# Antibody variants against a cysteine-rich CPCC domain

A tyrosine on a short strand distinguished this site on a bacterial cysteine-rich CPCC domain-containing protein. Both domains of an antibody Fv met it, amid glycines and acidic residues. All structures here were computer models, and all binding outcomes were predicted from them, not measured.

Target sequence: MHHRKQAAGMTSDPQDSPLPCPCCDRKTLGERGGYEICAVCGWEDDGQDDDNADEVLGGPNGALSLTQARVNYRQFGASARERVTRVRPPRPDEL

Starting Fv: VH: QVQLVQSGAEVKKPGASVKVSCKASGYNIEDYAINWMRQAPGQGLEWMGWIHAVMDSIKYADKFQGRVTFTLDTSISTAYMELSRLRSDDTAVYYCARQNKRGASLDYWGQGTLVTVSS VL: DVVMTQSPLSLPVTLGQPASISCRSSQSLVNSYGDNVLHWYLQKPGQSPQLLIYKASDRFSGVPDRFSGSGSGTDFTLKISRVEAEDVGVYYCMQSRRLPFTFGQGTKLEIK

Predicted starting complex, target first:
């Protein structure tokens, strides 16, 4: 995935284009690595991506690695089973 | 204007509980996590945890697990922190702060609530 | 836990002179996107903390440009190019790369 820095400091508080969630790939996140919660899959964005996806960091996602969360989303539509009833389908502008 | 306004100072005896409120205005409290910190007199800042309405995401620092409870009442835009089984070393100023989406920085802070625990 | 170590802990400064505060972390604060998730706060006497710098180098809204942040990985610096009377207080660094969020011990800046 892109490792492009947002170091330009051009983020205004409103309406930057949403970024893809690393778990479900839907454009639900305003910024990466800020613990924002993806409404589509339930992943809490702790700043993991492909380079450390297999690690279990023990933070807001508990015992769940990003790799396992991606598998879970593909299989039952959420990053974790306990999130299944709380997530929603992606909107058209999130695809 | 984003503003967080906390409840007033409290004096408690050891073994009691305290509940501090944090009323948010100028934004929708559902959109950002509220973090809780404390600062003992003359000491540094200590993170206690956060609460976010989305997915009921609540985290407690291990030190406070089992003694602290965070709640939200979104209908009145108010977060609460309740600390039980108070000890004298819980004497501190307690702060709420909004978690910014820019690296989870804490961009707006309440004015602080002094909780004094003394026999 | 990520340990944050500030130096100096006490910083007397002459008005109009520069000041520099160091913050070191026990672990790298770089995330997968190359951001250094380290923030600086000022707590003025009798006030709550206020955000100055986020993600190591970005100034928060309304913060004067005499404040700048730099560093990466584990070593970070806050600089004030010309200290003013309103800059007195305690400066804290904070990391949000890993839970629990942790602060440095604080650096008390005073006018001598």
């Amino acid at each position: 995935m892109h490792h492009r820095k947002q170091a330009a400091g051009m983020t205004s508080d409103p309406q930057d284009s949403p970024l893809p969630c690393p778990c479900c790939d839907r454009k639900t996140l305003g910024e990466r690595g800020g613990y924002e919660i993806c409404a589509v899959c339930g992943w809490e964005d702790d700043g993991q991506d492909d380079d450390n996806a297999d690690e279990v960091l023990g933070g807001p996602n508990g015992a769940l690695s990003l790799t396992q969360a991606r598998v879970n989303y593909r299989q039952f539509g959420a990053s974790a089973r306990e999130r299944v009833t709380r997530v929603r389908p992606p909107r058209p502008d999130e695809l | 204007q984003v503003q967080l306004v906390q409840s007033g100072a409290e004096v408690k005896k050891p073994g009691a509980s305290v509940k501090v409120s944090c009323k948010a205005s100028g934004y929708n409290i559902e959109d950002y996590a509220i973090n809780w910190m404390r600062q003992a007199p003359g000491q540094g800042l200590e993170w206690m945890g956060w609460i976010h309405a989305v997915m009921d995401s609540i985290k407690y620092a291990d030190k406070f697990q089992g003694r602290v409870t965070f709640t939200l009442d979104t209908s009145i835009s108010t977060a609460y922190m309740e600390l039980s089984r108070l000890r004298s070393d819980d004497t501190a100023v307690y702060y709420c702060a909004r978690q910014n989406k820019r690296g989870a920085s804490l961009d707006y802070w309440g004015q602080g609530t002094l909780v004094t625990v003394s026999s | 836990d990520v340990v944050m170590t500030q130096s100096p802990l006490s910083l007397p400064v002459t008005l109009g002179q520069p000041a520099s505060i160091s913050c070191r972390s026990s672990q790298s604060l770089v995330n997968s996107y190359g951001d250094n998730v380290l923030h600086w706060y000022l707590q003025k006497p009798g006030q709550s903390p206020q955000l100055l710098i986020y993600k190591a180098s970005d100034r928060f809204s309304g913060v004067p440009d005499r404040f700048s942040g730099s560093g990466s990985g584990t070593d970070f610096t806050l600089k004030i190019s010309r200290v003013e009377a309103e800059d007195v207080g305690v400066y804290y660094c904070m990391q949000s790369r890993r839970l629990p969020f942790t602060f440095g011990q604080g650096t008390k800046l005073e006018i001598k």

Numbering is sequential along each chain. Binder residues carry VH or VL, and unprefixed residues belong to the target. The tyrosine, Y35, lay against VH W50, VH A104 and VL F101. CDR-H2 covered I37 and R86, while CDR-L1 met the loop around G47. This design was the first incumbent, the best so far, on which edits were made.

## VH Q99E/VL Y54Q

With VH Q99E/VL Y54Q applied, predicted binding was greatly reduced. VH Q99 in CDR-H3 had only grazed G34 and Y35, and framework residue VL Y54 had no consistent target contact. The variant could not be placed reliably, and these sparse contacts did not explain why.

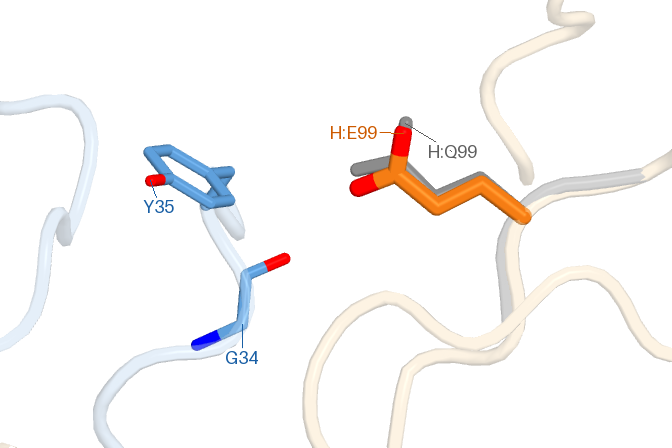
VH Q99E is overlaid on the earlier pose near G34 and Y35, with the old side chain gray, the new one orange and target residues blue. In every panel, a dashed line is a polar contact in that particular model; the discussion ignores those that don't recur across predictions.

## VH M55Y/R102H

Judged against the incumbent, the VH M55Y/R102H variant's modelled hold was far looser. VH M55 had nestled among I37, A39, R83, R86 and V87, whereas VH R102 only brushed T11 and E31. No dependable complex emerged. A rigid ring may have fitted less well than flexible methionine, but either edit could have been responsible.

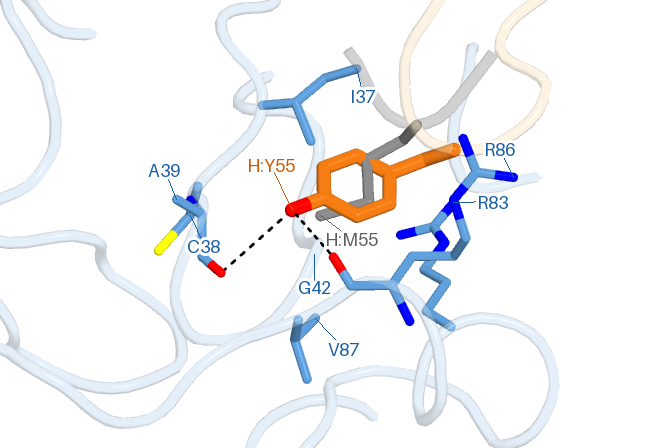
VH M55Y is shown with I37, A39, R83, R86 and V87.

## VH S57D/VL N31D

With VH S57D/VL N31D in place, the target was predicted to be engaged better than by the incumbent. VH D57 exchanged serine's hydrogen bond to E44 for contact with I37, while VL D31 settled against G47, which asparagine had only skimmed.

Elsewhere, VH K101 gained contact with E31, VL S32 with D49 and VL Y33 with G33. VL Y33 lost its hydrogen bond to D49, but VL D35 escaped the like charge of E31. Together these adjustments may have outweighed placing an aspartate beside acidic E44. Both edits were carried forward.

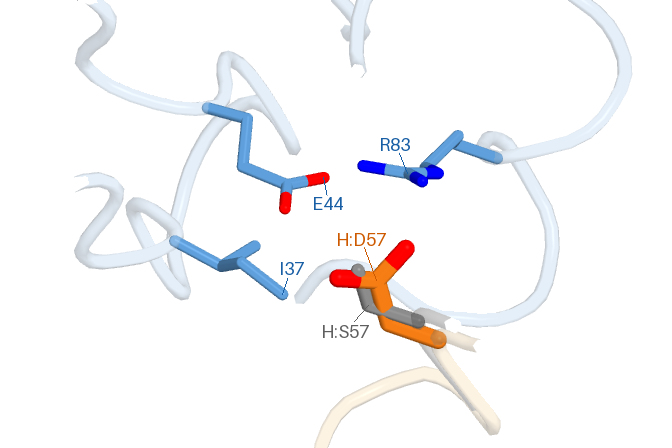
VH S57D is shown with I37, E44 and R83.

## VH M55I/VL Y33L

The VH M55I/VL Y33L edits greatly weakened the predicted interaction, leaving no reliable arrangement. VL Y33 had lain against R32, G33, G47 and D49 and hydrogen-bonded to R32, D45 and the Q48 backbone. Leucine lacks both ring and hydroxyl, and branched isoleucine may also have fitted poorly between I37 and R86.

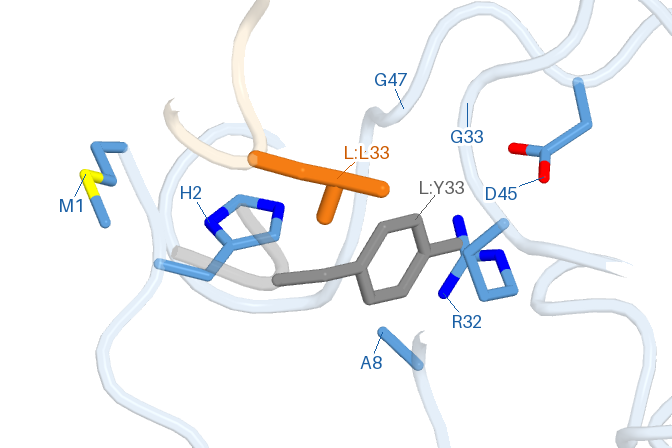
VL Y33L is shown with R32, G33, D45 and G47.

## VH M55T/VL S96D

With VH M55T/VL S96D applied, computed binding fell sharply, and the placement became uncertain. Threonine probably could not span methionine's contacts with I37, G42, R83 and R86. VL S96 in CDR-L3 had bonded to Y35 through its backbone, which aspartate retains, although a new charge there may have been costly.

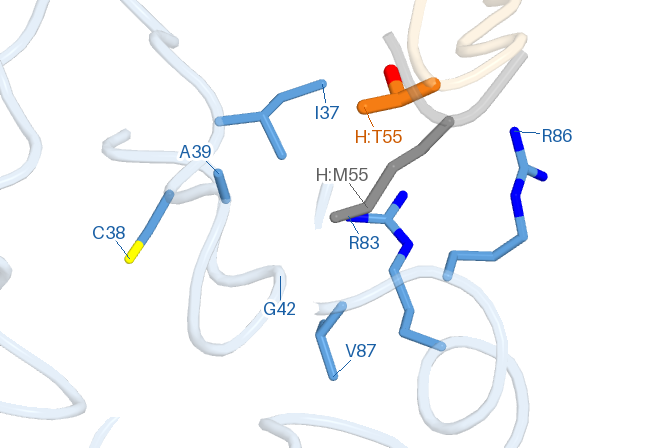
VH M55T is overlaid on the earlier pose near I37, G42, R83 and R86.

## VH D56T/VL S32A

Against the incumbent, the VH D56T/VL S32A variant's predicted grip was much looser, with no trustworthy geometry. VH D56 had formed a salt bridge with R86. VL S32 had hydrogen-bonded to D51, N52 and the backbones of G47 and D49. Removing the charge and the serine hydroxyl plausibly weakened both patches at once.

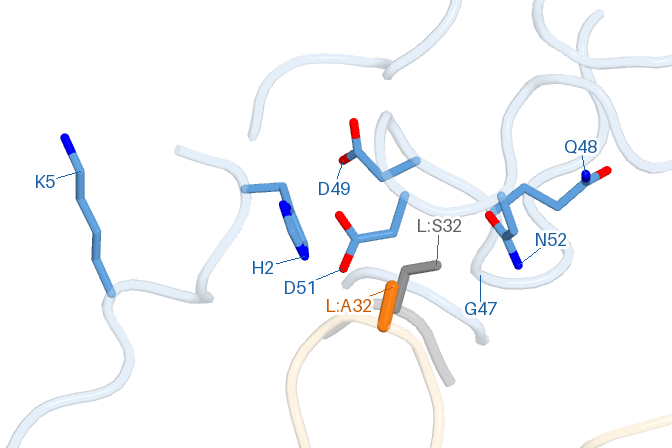
VL S32A is shown with G47, Q48, D49, D51 and N52.

## VH G103T/VL F101I

With VH G103T/VL F101I in place, modelled engagement was far worse, and the new contacts could not be established. VH G103 had lightly touched G33 and G34, where threonine may have crowded the backbone. VL F101 had rested against Y35, an aromatic pairing that isoleucine could not reproduce.

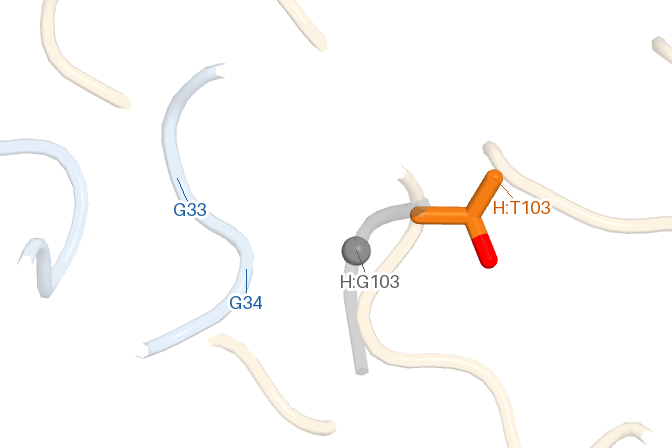
VH G103T is overlaid on the earlier pose near G33 and G34.

## VH M55Y/VL Y33Q

The effect of VH M55Y/VL Y33Q was to weaken the predicted interaction. VH Y55 kept I37 and R86 but lost G42 and R83. VL Q33 retained only R32 as a partner, and VL D31 left G47. Glutamine could still hydrogen-bond, but apparently could not cover the loop as tyrosine's broad ring had.

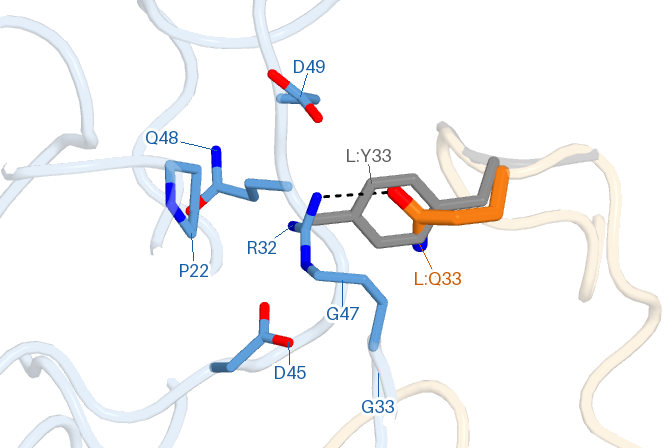
VL Y33Q is shown with R32, G33, D45, G47 and D49.

## VL S32F/R97W

With VL S32F/R97W applied, expected binding was greatly reduced, and no convincing complex formed. Phenylalanine put a large nonpolar ring where serine had bonded into the G47 loop. VL R97 had hydrogen-bonded to the D46 backbone and, through its own backbone, to Y35. Added bulk may have disrupted either arrangement.

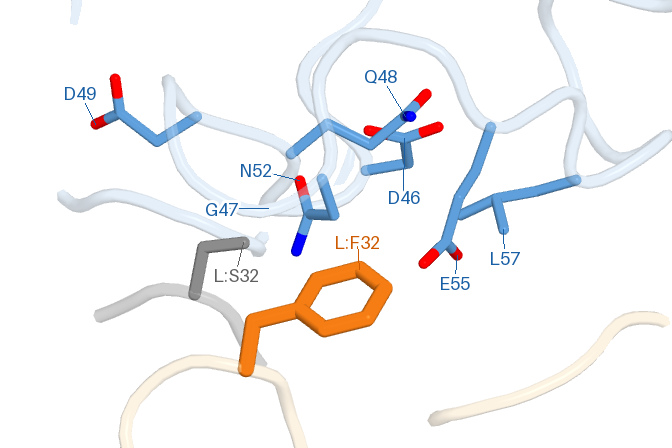
VL S32F is shown with D46, G47, Q48, D49 and N52.

## VH V54W/N100T

Judged against the incumbent, the VH V54W/N100T variant's predicted hold was firmer. VH W54 kept valine's contact with I37, reached A39 and hydrogen-bonded to the I37 backbone, although VH W50 lost P60. VH T100, like asparagine, merely grazed G34. The indole's reach and hydrogen-bond donor offered a plausible explanation, but the edits were not tested separately. Both entered the incumbent.

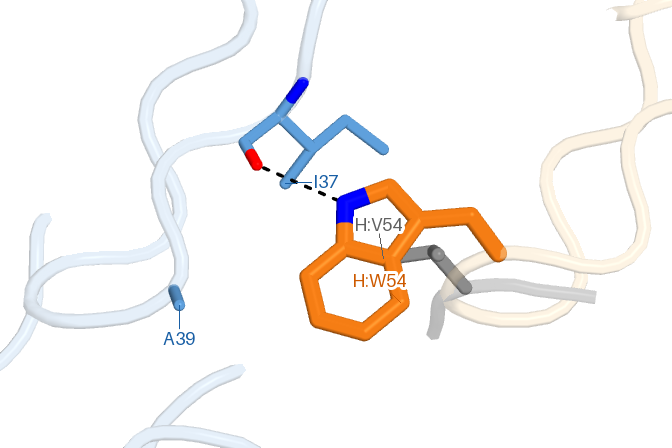
VH V54W is shown with I37 and A39.

## VH D56S/VL S32R

With VH D56S/VL S32R in place, computed engagement was far poorer than the incumbent's, and the orientation was unresolved. Serine could not preserve the salt bridge to R86. Arginine might seem suited to acidic D49 and D51, but was probably too long for a position so close to the target backbone.

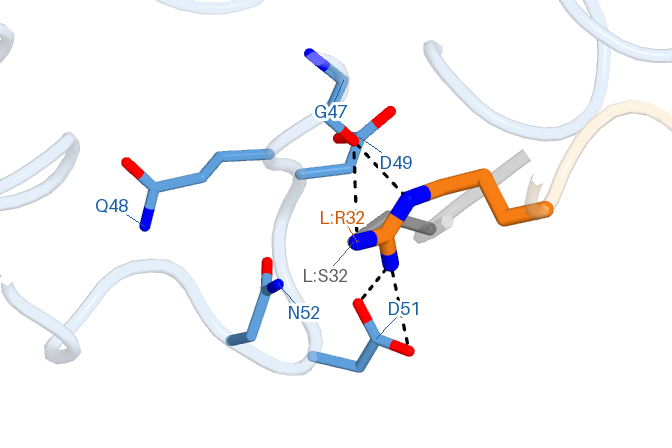
VL S32R is shown with G47, Q48, D49, D51 and N52.

## VH W54Y/R102H/VL Y33D

Together, VH W54Y/R102H/VL Y33D greatly weakened the modelled interaction, and the Fv shifted. VH Y54 still met I37 and A39, and VH H102 replaced the salt bridge that arginine had by then formed with E31 with hydrogen bonds.

VL D33 gained a salt bridge to K5 but lost most of tyrosine's contacts and approached acidic D49. VL S32 lost its bonds to D49 and D51, and VL D31 left G47. Repulsion and the missing ring may have loosened CDR-L1 as a whole.

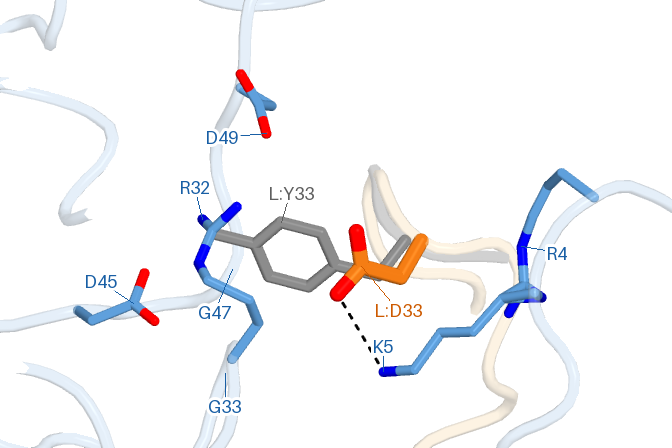
VL Y33D is shown with K5, R32, G47 and D49.

## VL S32M/Y33F

With VL S32M/Y33F applied, predicted binding dropped steeply, leaving no credible placement. Both edits removed hydroxyls from residues that had hydrogen-bonded to the target, including R32, D45, D51 and N52. Keeping an aromatic ring was insufficient here, although methionine's bulk alone might have accounted for the loss.

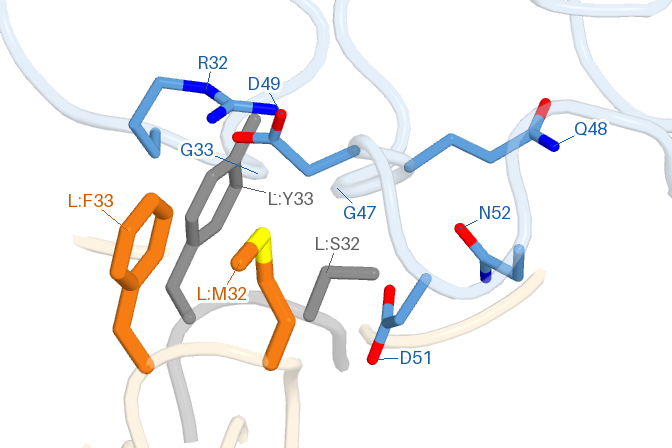
VL S32M/Y33F is shown with R32, G47, D49, D51 and N52.

## VH D57E/VL D35M

Beside the incumbent's, the VH D57E/VL D35M variant's computed hold was far looser, and its geometry was uncertain. VH D57 had touched I37 near E44, so a longer acid may have increased repulsion. VL D35 had no persistent target contact to explain any contribution from its replacement.

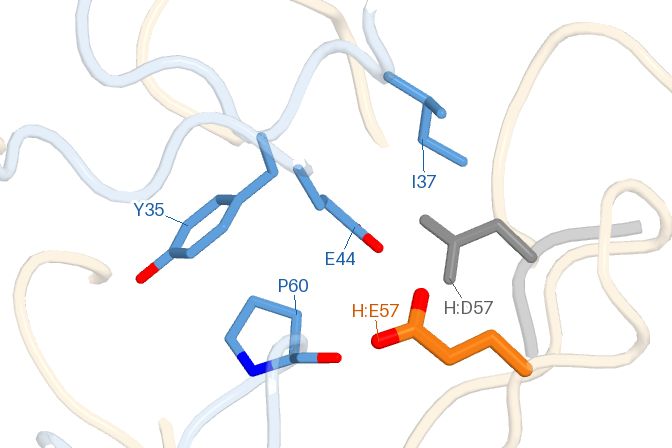
VH D57E is shown with Y35, I37, E44 and P60.

## VH W54V/VL S32Q

With VH W54V/VL S32Q in place, predicted engagement was much worse, without a well-defined complex. Valine gave up the indole that had reached A39, but had been compatible with earlier incumbents. Suspicion therefore fell on VL Q32, which was polar but probably too long to reproduce serine's bonds.

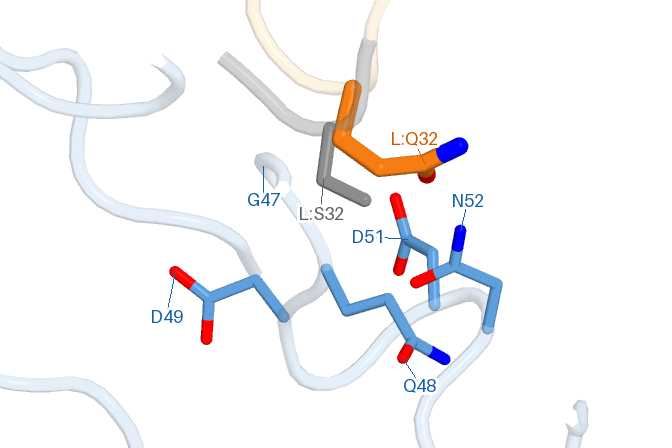
VL S32Q is shown with G47, Q48, D49, D51 and N52.

## VH M55H/D56W/K59I

The VH M55H/D56W/K59I edits severely weakened the expected interaction, and the Fv could not be positioned with confidence. VH M55 had contacted I37 and R86, VH D56 had paired with R86, and VH K59 had paired with E44 while touching P60. Losing both charges and the flexible methionine probably spoiled CDR-H2's match to this surface.

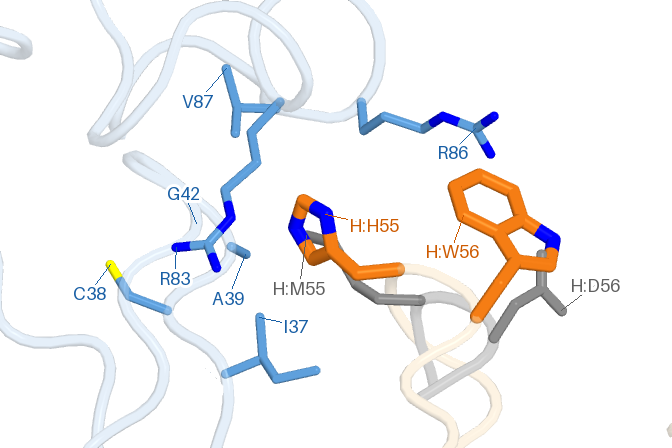
VH M55H/D56W is shown with I37, R83, R86 and V87.

## VL R98I/L99E

With VL R98I/L99E applied, modelled binding was greatly reduced, and no dependable orientation remained. VL R98 had only brushed Y35, E55 and L57, but VL L99 had covered G59 and P60. That uncharged surface presumably offered glutamate little compensation for shedding water.

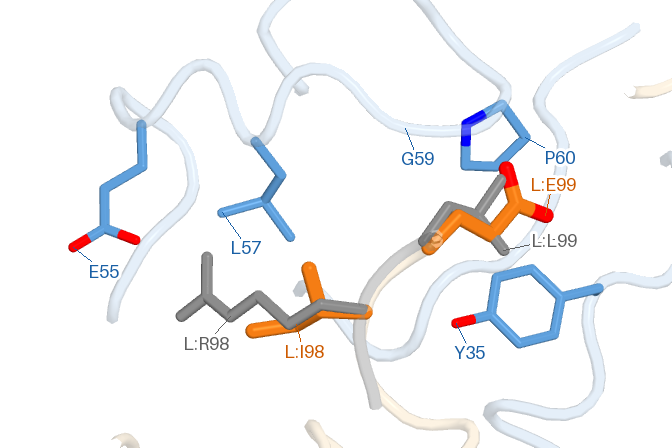
VL R98I/L99E is overlaid on the earlier pose near Y35, E55, L57, G59 and P60.

## VH H52K/W54V/R102K

Judged against the incumbent, the VH H52K/W54V/R102K variant's predicted hold was firmer. VH H52 had no lasting contact in the incumbent, whereas VH K52 formed a salt bridge with E44 and a hydrogen bond to the Y35 backbone. VH K102 preserved the salt bridge to E31.

VH V54 kept only its packing against I37, but VH W50 regained P60, and VH M55 regained G42 and V87. A positive charge beside E44 may have offset repulsion from VH D57, though no edit was isolated. All three were retained.

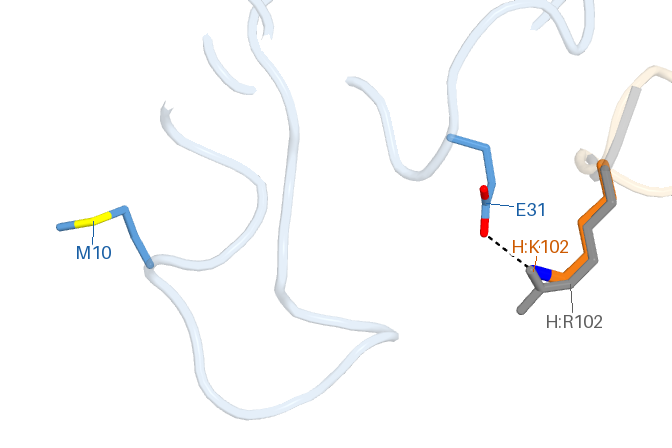
VH R102K is shown with M10 and E31.

## The design with VH H52K/S57D/N100T/R102K/VL N31D

This incumbent was the best overall. Its interface was confidently modelled, and it was predicted to bind far better than the start.

Final Fv: VH: QVQLVQSGAEVKKPGASVKVSCKASGYNIEDYAINWMRQAPGQGLEWMGWIKAVMDDIKYADKFQGRVTFTLDTSISTAYMELSRLRSDDTAVYYCARQTKKGASLDYWGQGTLVTVSS VL: DVVMTQSPLSLPVTLGQPASISCRSSQSLVDSYGDNVLHWYLQKPGQSPQLLIYKASDRFSGVPDRFSGSGSGTDFTLKISRVEAEDVGVYYCMQSRRLPFTFGQGTKLEIK

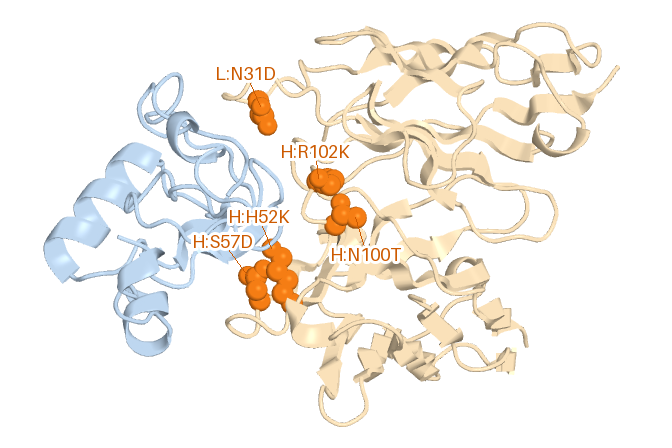
The whole final complex shows the target in pale blue, the binder in pale orange and side chains differing from the start as orange spheres.

## What the target wanted from a binder

The predictions favored a small hydroxyl side chain at VL 32 and tyrosine at VL 33 against the G47 loop, with aspartate at VL 31 alongside. They favored flexible, nonpolar methionine at VH 55 between I37 and R86, and an acid at VH 56 to pair with R86. VH W50, VH A104, VL L99 and VL F101 supplied nonpolar cover for Y35 and P60. The best design also set lysines at VH 52 and VH 102 against E44 and E31, and aspartate at VH 57 against R83. VH 54 accommodated valine or tryptophan, depending on its companions.

The predictions disfavored variants that enlarged VL S32, stripped the CDR-L1 hydroxyls, put rings or branches at VH 55, neutralized VH D56, or placed acids at VL 33, VL 96, VL 99 or VH 99. Because edits always came in combination, each single-position preference remained an inference.